Side-chain changes in an antibody Fv against a 2-oxoglutarate oxidoreductase delta subunit

Target sequence: MAVMAKLKINRQRCKSCQLCIVWCPRKNLKLDGTLNEAGVFPAVVIDPANCTGCGMCFVMCPDACIEIEG

Starting Fv: VH: QVQLQQSGPRLVRPSQTLSLTCAISGDSISSSLFLLSWIRQSPSRGLEWLGRTYYSSYVYNDYAVSVKSRITVNPDTSRNQFTLQLNSVTPEDTALYYCARIDAGNDDKNIPAFQYWGQGTLVTVSS VL: QSALTQPASVSGSPGQSITISCTGTSSDVGGFDYFNWYQQHPDKAPKVLLYEASKRASGVSSRFSGSKSGNTASLTISGLQAEDQADYHCSSFAFRSYTVFGGGTKLTVL

The target was a putative 2-oxoglutarate oxidoreductase delta subunit from the PVC group. All structures and outcomes here were computed, and none came from an assay. Numbering is sequential along each chain. Antibody residues are marked HC (heavy chain) or LC (light chain), and unmarked residues belong to the target.

In the starting model, CDR-H2 lay along the Lys15 to Gln18 loop, and CDR-H3 met helical Val22 and Trp23. The light chain covered a hydrophobic helix bearing Met56, Phe58, Val59 and Met60, and both chains reached Pro62. Each variant was compared with the best design so far, called the template.

HC Tyr60Ile/LC Ala94Asp scored about level with the start and was not kept. In CDR-H2, isoleucine still touched Cys17 and Pro62 but exchanged the tyrosine's hydrogen bond to Asp63 for contact with Leu19. The CDR-L3 aspartate found no steady partner. As the pose shifted, new CDR-H2 hydrogen bonds may have offset light-chain losses at Val59 and Met60.

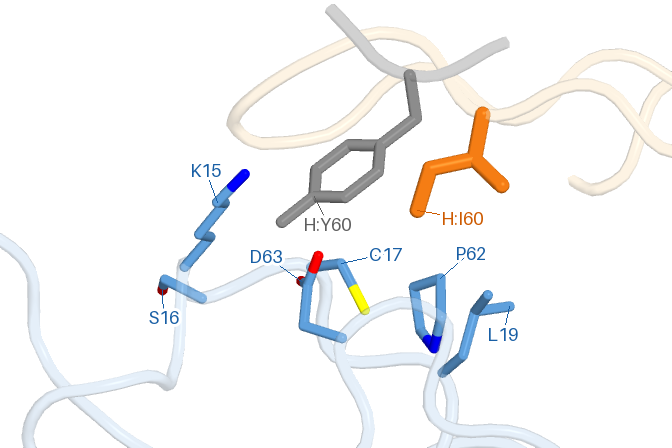
HC Tyr60Ile, with the old side chain gray, the new one orange and target residues including Cys17, Leu19, Pro62 and Asp63 blue. These views use one predicted model apiece and draw its polar contacts as dashes; the text follows the consensus of the predictions, so the two can differ.

LC Phe95Gly made little difference to predicted binding, so the template stayed. This CDR-L3 ring had rested on Phe58, whereas glycine only grazed Val59. Although it sat in the interface, the ring apparently contributed little.

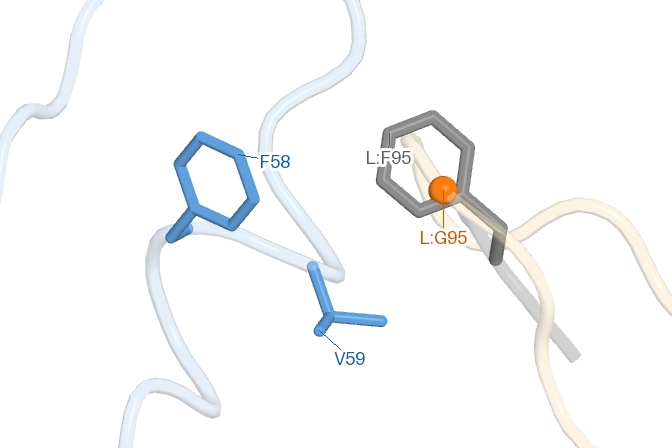
LC Phe95Gly beside target Phe58 and Val59.

HC Ser57Val was predicted to improve binding and became the template. The CDR-H2 serine had touched Val40, while valine only brushed Ser16 and Gln18. The benefit may have come through its neighbors, since HC Tyr58 took over Val40 and HC Ser56 gained a hydrogen bond to the Cys17 backbone.

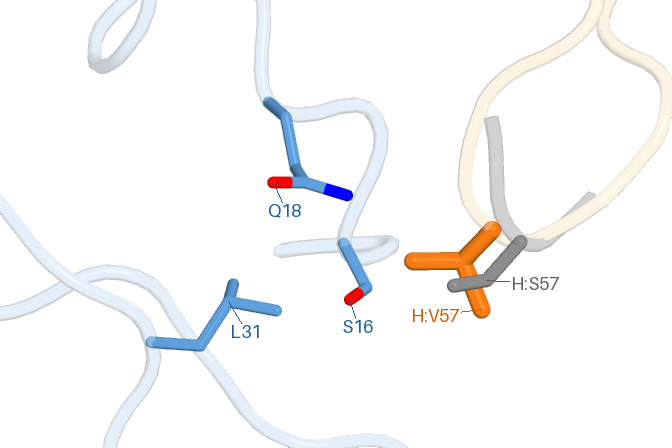
HC Ser57Val with target Ser16, Gln18 and Leu31.

HC Asp103Leu gave a poorer predicted binder. The CDR-H3 aspartate had hardly reached Trp23, and leucine made no lasting contact, yet the pose moved and HC Ser56 lost its hydrogen bonds to Cys17 and Gln18. The aspartate may have helped to shape its own loop.

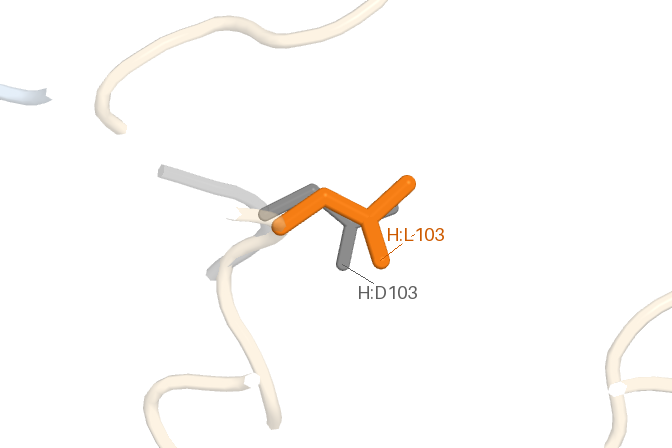
HC Asp103Leu, with no target residue near enough to draw.

LC Arg96Tyr scored below the template. The backbone hydrogen bond from this CDR-L3 position to Val59 survived, but tyrosine leaned on Ala64 and gave up arginine's packing and hydrogen bond at Pro62. A rigid ring probably followed this target loop less well than a flexible chain.

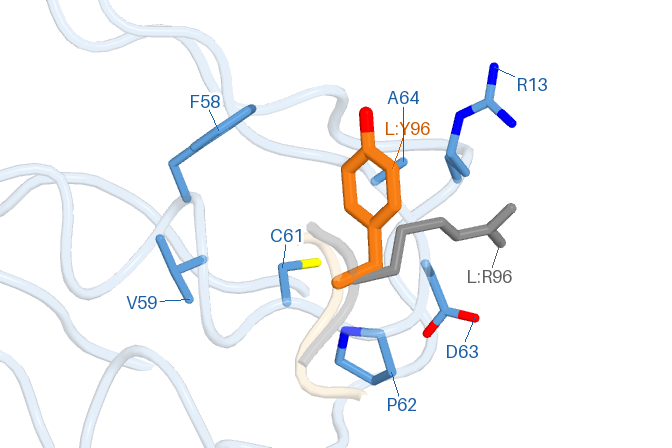
LC Arg96Tyr among target residues including Val59, Pro62 and Ala64.

HC Ile102Phe was expected to reduce affinity sharply. Both side chains reached from CDR-H3 to Trp23, but with phenylalanine the pose shifted and CDR-H2 lost contacts at Cys17 and Gln18. The larger ring seems to have fitted only at the expense of the neighboring patch.

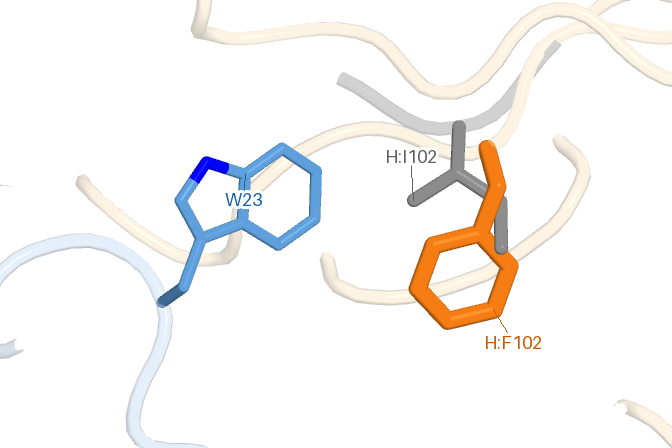
HC Ile102Phe next to target Trp23.

HC Leu33Asn/HC Pro112Glu was predicted to impair binding. In CDR-H1, asparagine abandoned the leucine's hydrophobic contacts with Leu19 and Val22. In CDR-H3, glutamate still lay against Trp23, and the overall pose moved. Either lost packing or lost proline rigidity could have been responsible, as neither change was tried alone.

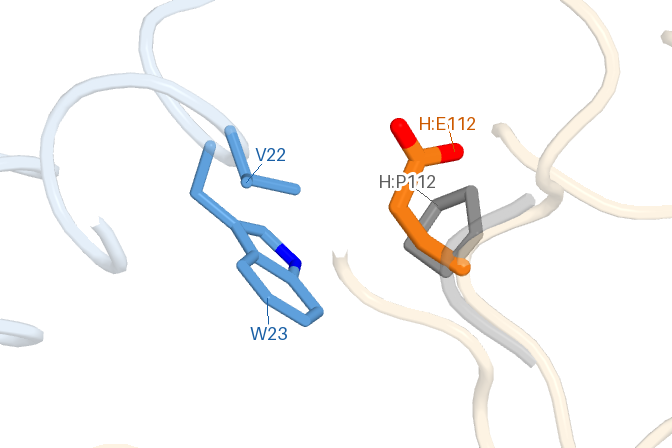
HC Pro112Glu with target Val22 and Trp23.

HC Tyr54Pro scored far below the template. The tyrosine had covered Cys17 and Leu19, and the variant could not be placed reliably on the target, so its contacts are unknown. Proline removes both the aromatic ring and a backbone NH, and may have distorted CDR-H2.

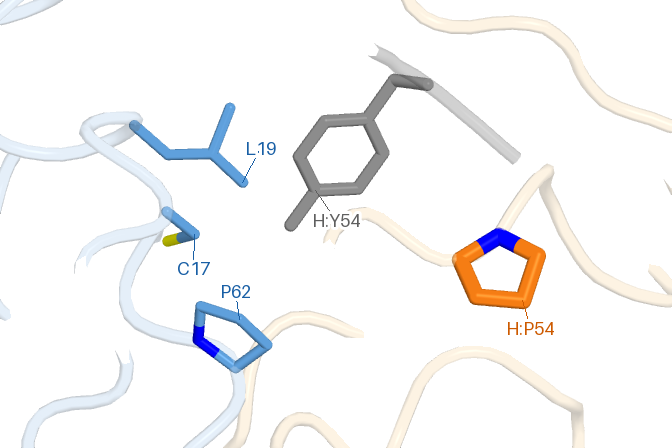
HC Tyr54Pro overlaid on the template's pose, with target Cys17, Leu19 and Pro62.

LC Arg96Trp was a poorer predicted binder. Tryptophan kept the backbone bond to Val59 and settled against that residue, leaving Pro62. The pose shifted, costing CDR-H2 its hydrogen bond to Cys17. As with tyrosine, aromatic bulk appeared unsuited to this position.

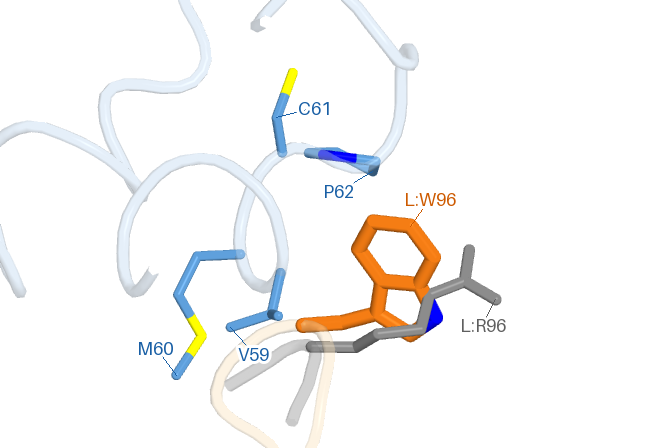
LC Arg96Trp alongside target Val59, Met60, Cys61 and Pro62.

With HC Arg52Leu, affinity was expected to fall. This CDR-H2 arginine had only skimmed Leu19 and Pro62, and leucine held no steady contact. In the altered pose, nearby antibody residues lost interactions with Cys17, Gln18 and Val40, suggesting that arginine had helped to position the loop.

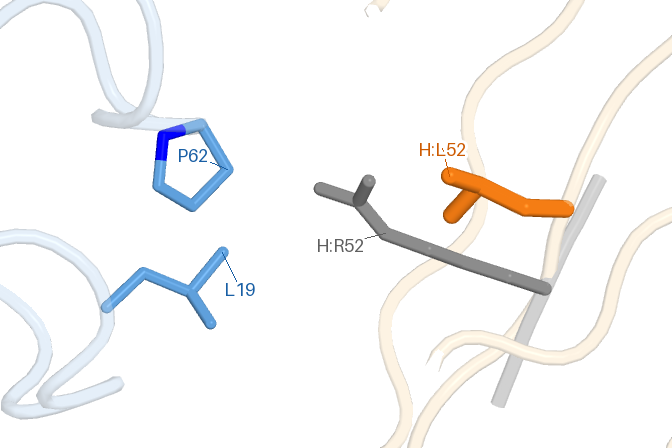
HC Arg52Leu near target Leu19 and Pro62.

LC Tyr34Met scored above the template and was carried forward with HC Ser57Val. The CDR-L1 tyrosine had hydrogen-bonded to the Cys54 and Met56 backbones and touched Gly55, Met56 and Val59. Methionine retained only the packing against Met56. A flexible nonpolar chain is plausible beside this helix, but the contacts do not explain the gain.

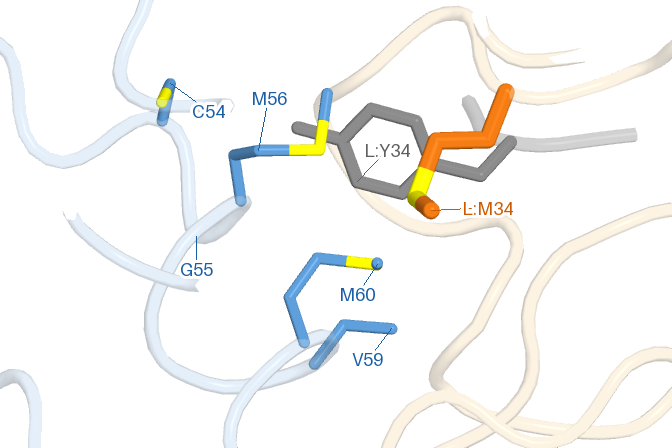
LC Tyr34Met with target residues including Cys54, Gly55, Met56 and Val59.

LC Arg96Trp, tried on this new template, was predicted to impair binding severely. This time tryptophan held both Val59 and Pro62, bonded to the Cys61 backbone and removed a positive charge close to Arg13. Those local effects looked favorable, but CDR-H2 lost contacts at Cys17 and Gln18, so the cost may have fallen across the interface.

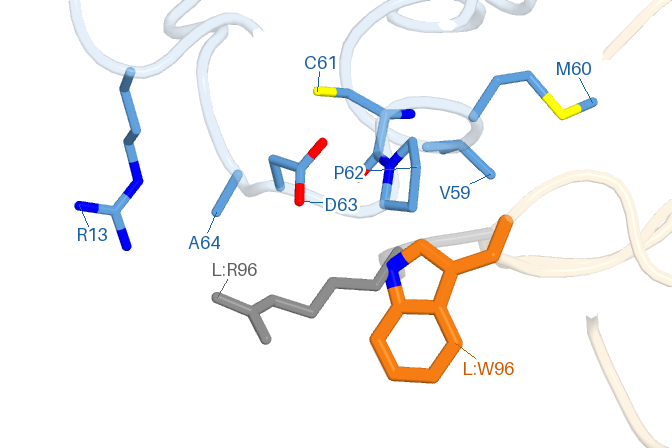
LC Arg96Trp amid target residues including Arg13, Val59, Cys61 and Pro62.

LC Phe32Leu/LC Phe95Arg was a better predicted binder, and both changes entered the template. The CDR-L1 leucine kept the contacts with Gly55 and Val59 and added Met56, while the CDR-L3 arginine stayed on Phe58 and released Ala64. In CDR-H3, the HC Asp107 backbone gained a hydrogen bond to Lys27, and HC Asn110 reached Trp23. This variant alone could not show which change mattered.

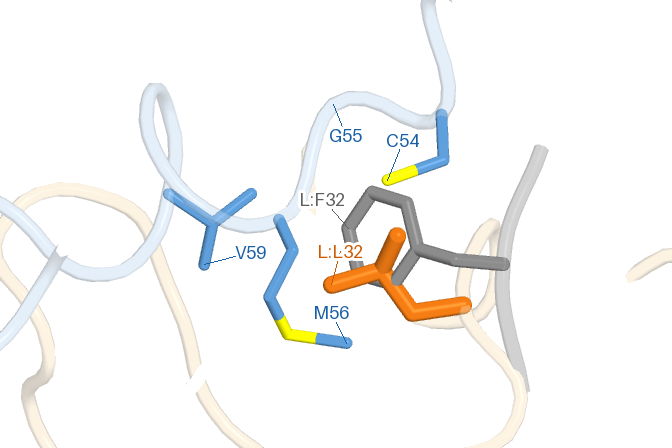
LC Phe32Leu facing target Cys54, Gly55, Met56 and Val59.

HC Tyr58Arg/HC Asp103Gly was expected to reduce affinity. Arginine lost the tyrosine's hold on Val40 and scarcely met Lys15. Glycine made no steady contact, and adjacent HC Ala104 came off Trp23. The result fitted a structural role for the aspartate, although losing the CDR-H2 ring could equally have caused it.

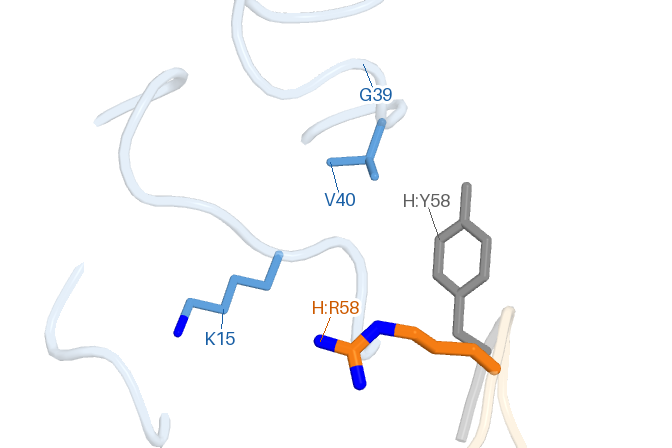
HC Tyr58Arg with target Lys15, Gly39 and Val40.

LC Arg96Gln left predicted binding essentially unchanged and was not adopted. Glutamine reproduced arginine's hydrogen bonds to Val59 and Pro62 and its packing against Pro62 and Ala64. Set beside the aromatic variants, this suggested that a slender, flexible shape mattered more than positive charge.

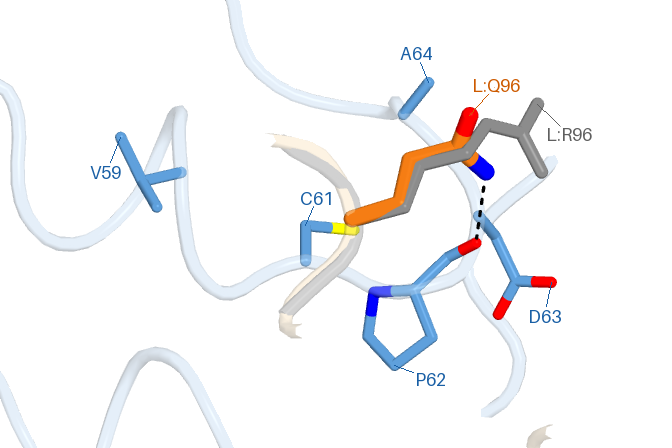
LC Arg96Gln beside target Val59 and the Cys61 to Ala64 loop.

LC Leu32Phe scored on a par with the template, which kept its leucine. The restored ring still touched Gly55 and Val59, and traded Met56 for Cys54 and Phe58. Because undoing this half of the earlier pair had no clear cost, LC Phe95Arg probably supplied most of that gain, though its own contacts did not reveal why.

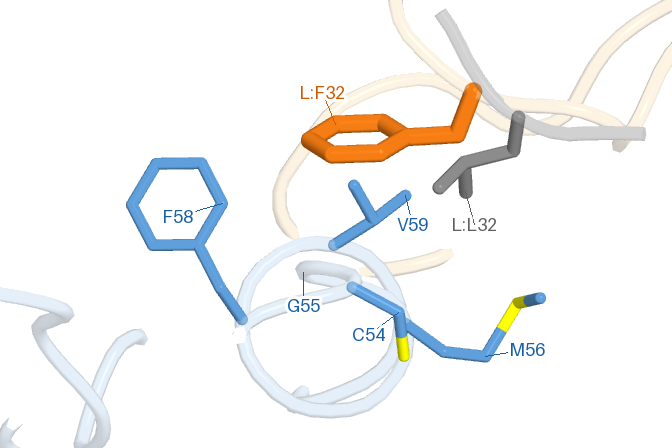
LC Leu32Phe with target Cys54, Gly55, Met56, Phe58 and Val59.

HC Ala104Val produced a poorer predicted binder. Alanine had touched Trp23, and valine reached Leu19 and Val22 as well. However, HC Asp107 lost its bond to Lys27 and HC Asn110 left Trp23, so the branched side chain may have displaced the rest of CDR-H3.

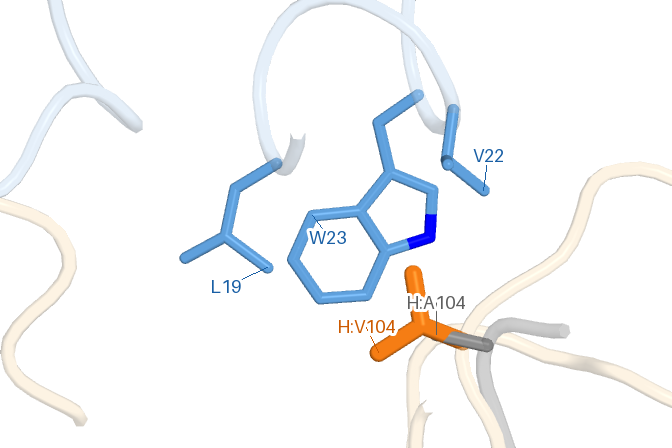
HC Ala104Val against target Leu19, Val22 and Trp23.

The best design overall was HC Ser57Val/LC Phe32Leu/LC Tyr34Met/LC Phe95Arg. It was a far better predicted binder than the start, and its interface was modelled with confidence.

Final Fv: VH: QVQLQQSGPRLVRPSQTLSLTCAISGDSISSSLFLLSWIRQSPSRGLEWLGRTYYSVYVYNDYAVSVKSRITVNPDTSRNQFTLQLNSVTPEDTALYYCARIDAGNDDKNIPAFQYWGQGTLVTVSS VL: QSALTQPASVSGSPGQSITISCTGTSSDVGGLDMFNWYQQHPDKAPKVLLYEASKRASGVSSRFSGSKSGNTASLTISGLQAEDQADYHCSSFARRSYTVFGGGTKLTVL

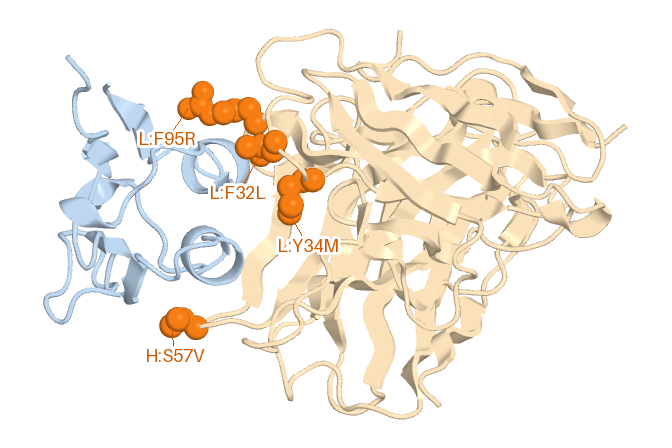
The whole final complex, with the target pale blue, the Fv pale orange and the side chains that differ from the start as orange spheres.

The predictions favored a binder that held three patches at once. On the Lys15 to Leu19 stretch and nearby Val40, that meant aromatic packing from HC Tyr54 and HC Tyr58, hydrogen bonds from HC Ser56, and valine over serine at HC 57. HC Tyr60 also lined this patch, although isoleucine was tolerated in an early paired change. Around Trp23, compact nonpolar residues were preferred, with isoleucine at HC 102 and alanine at HC 104, alongside HC Asn110 and HC Pro112. Along Gly55 to Ala64, the models favored methionine at LC 34, leucine or phenylalanine at LC 32, probably arginine at LC 95, and a flexible polar chain such as arginine or glutamine at LC 96, while LC Phe93 and LC Ser97 covered Met60.

The predictions argued against aromatic rings at LC 96, extra bulk at HC 102 or HC 104, proline at HC 54, and leucine in place of HC Arg52 or HC Asp103, even though those two charged residues hardly touched the target. Added local contact often failed to improve predicted binding when it came with a looser hold elsewhere.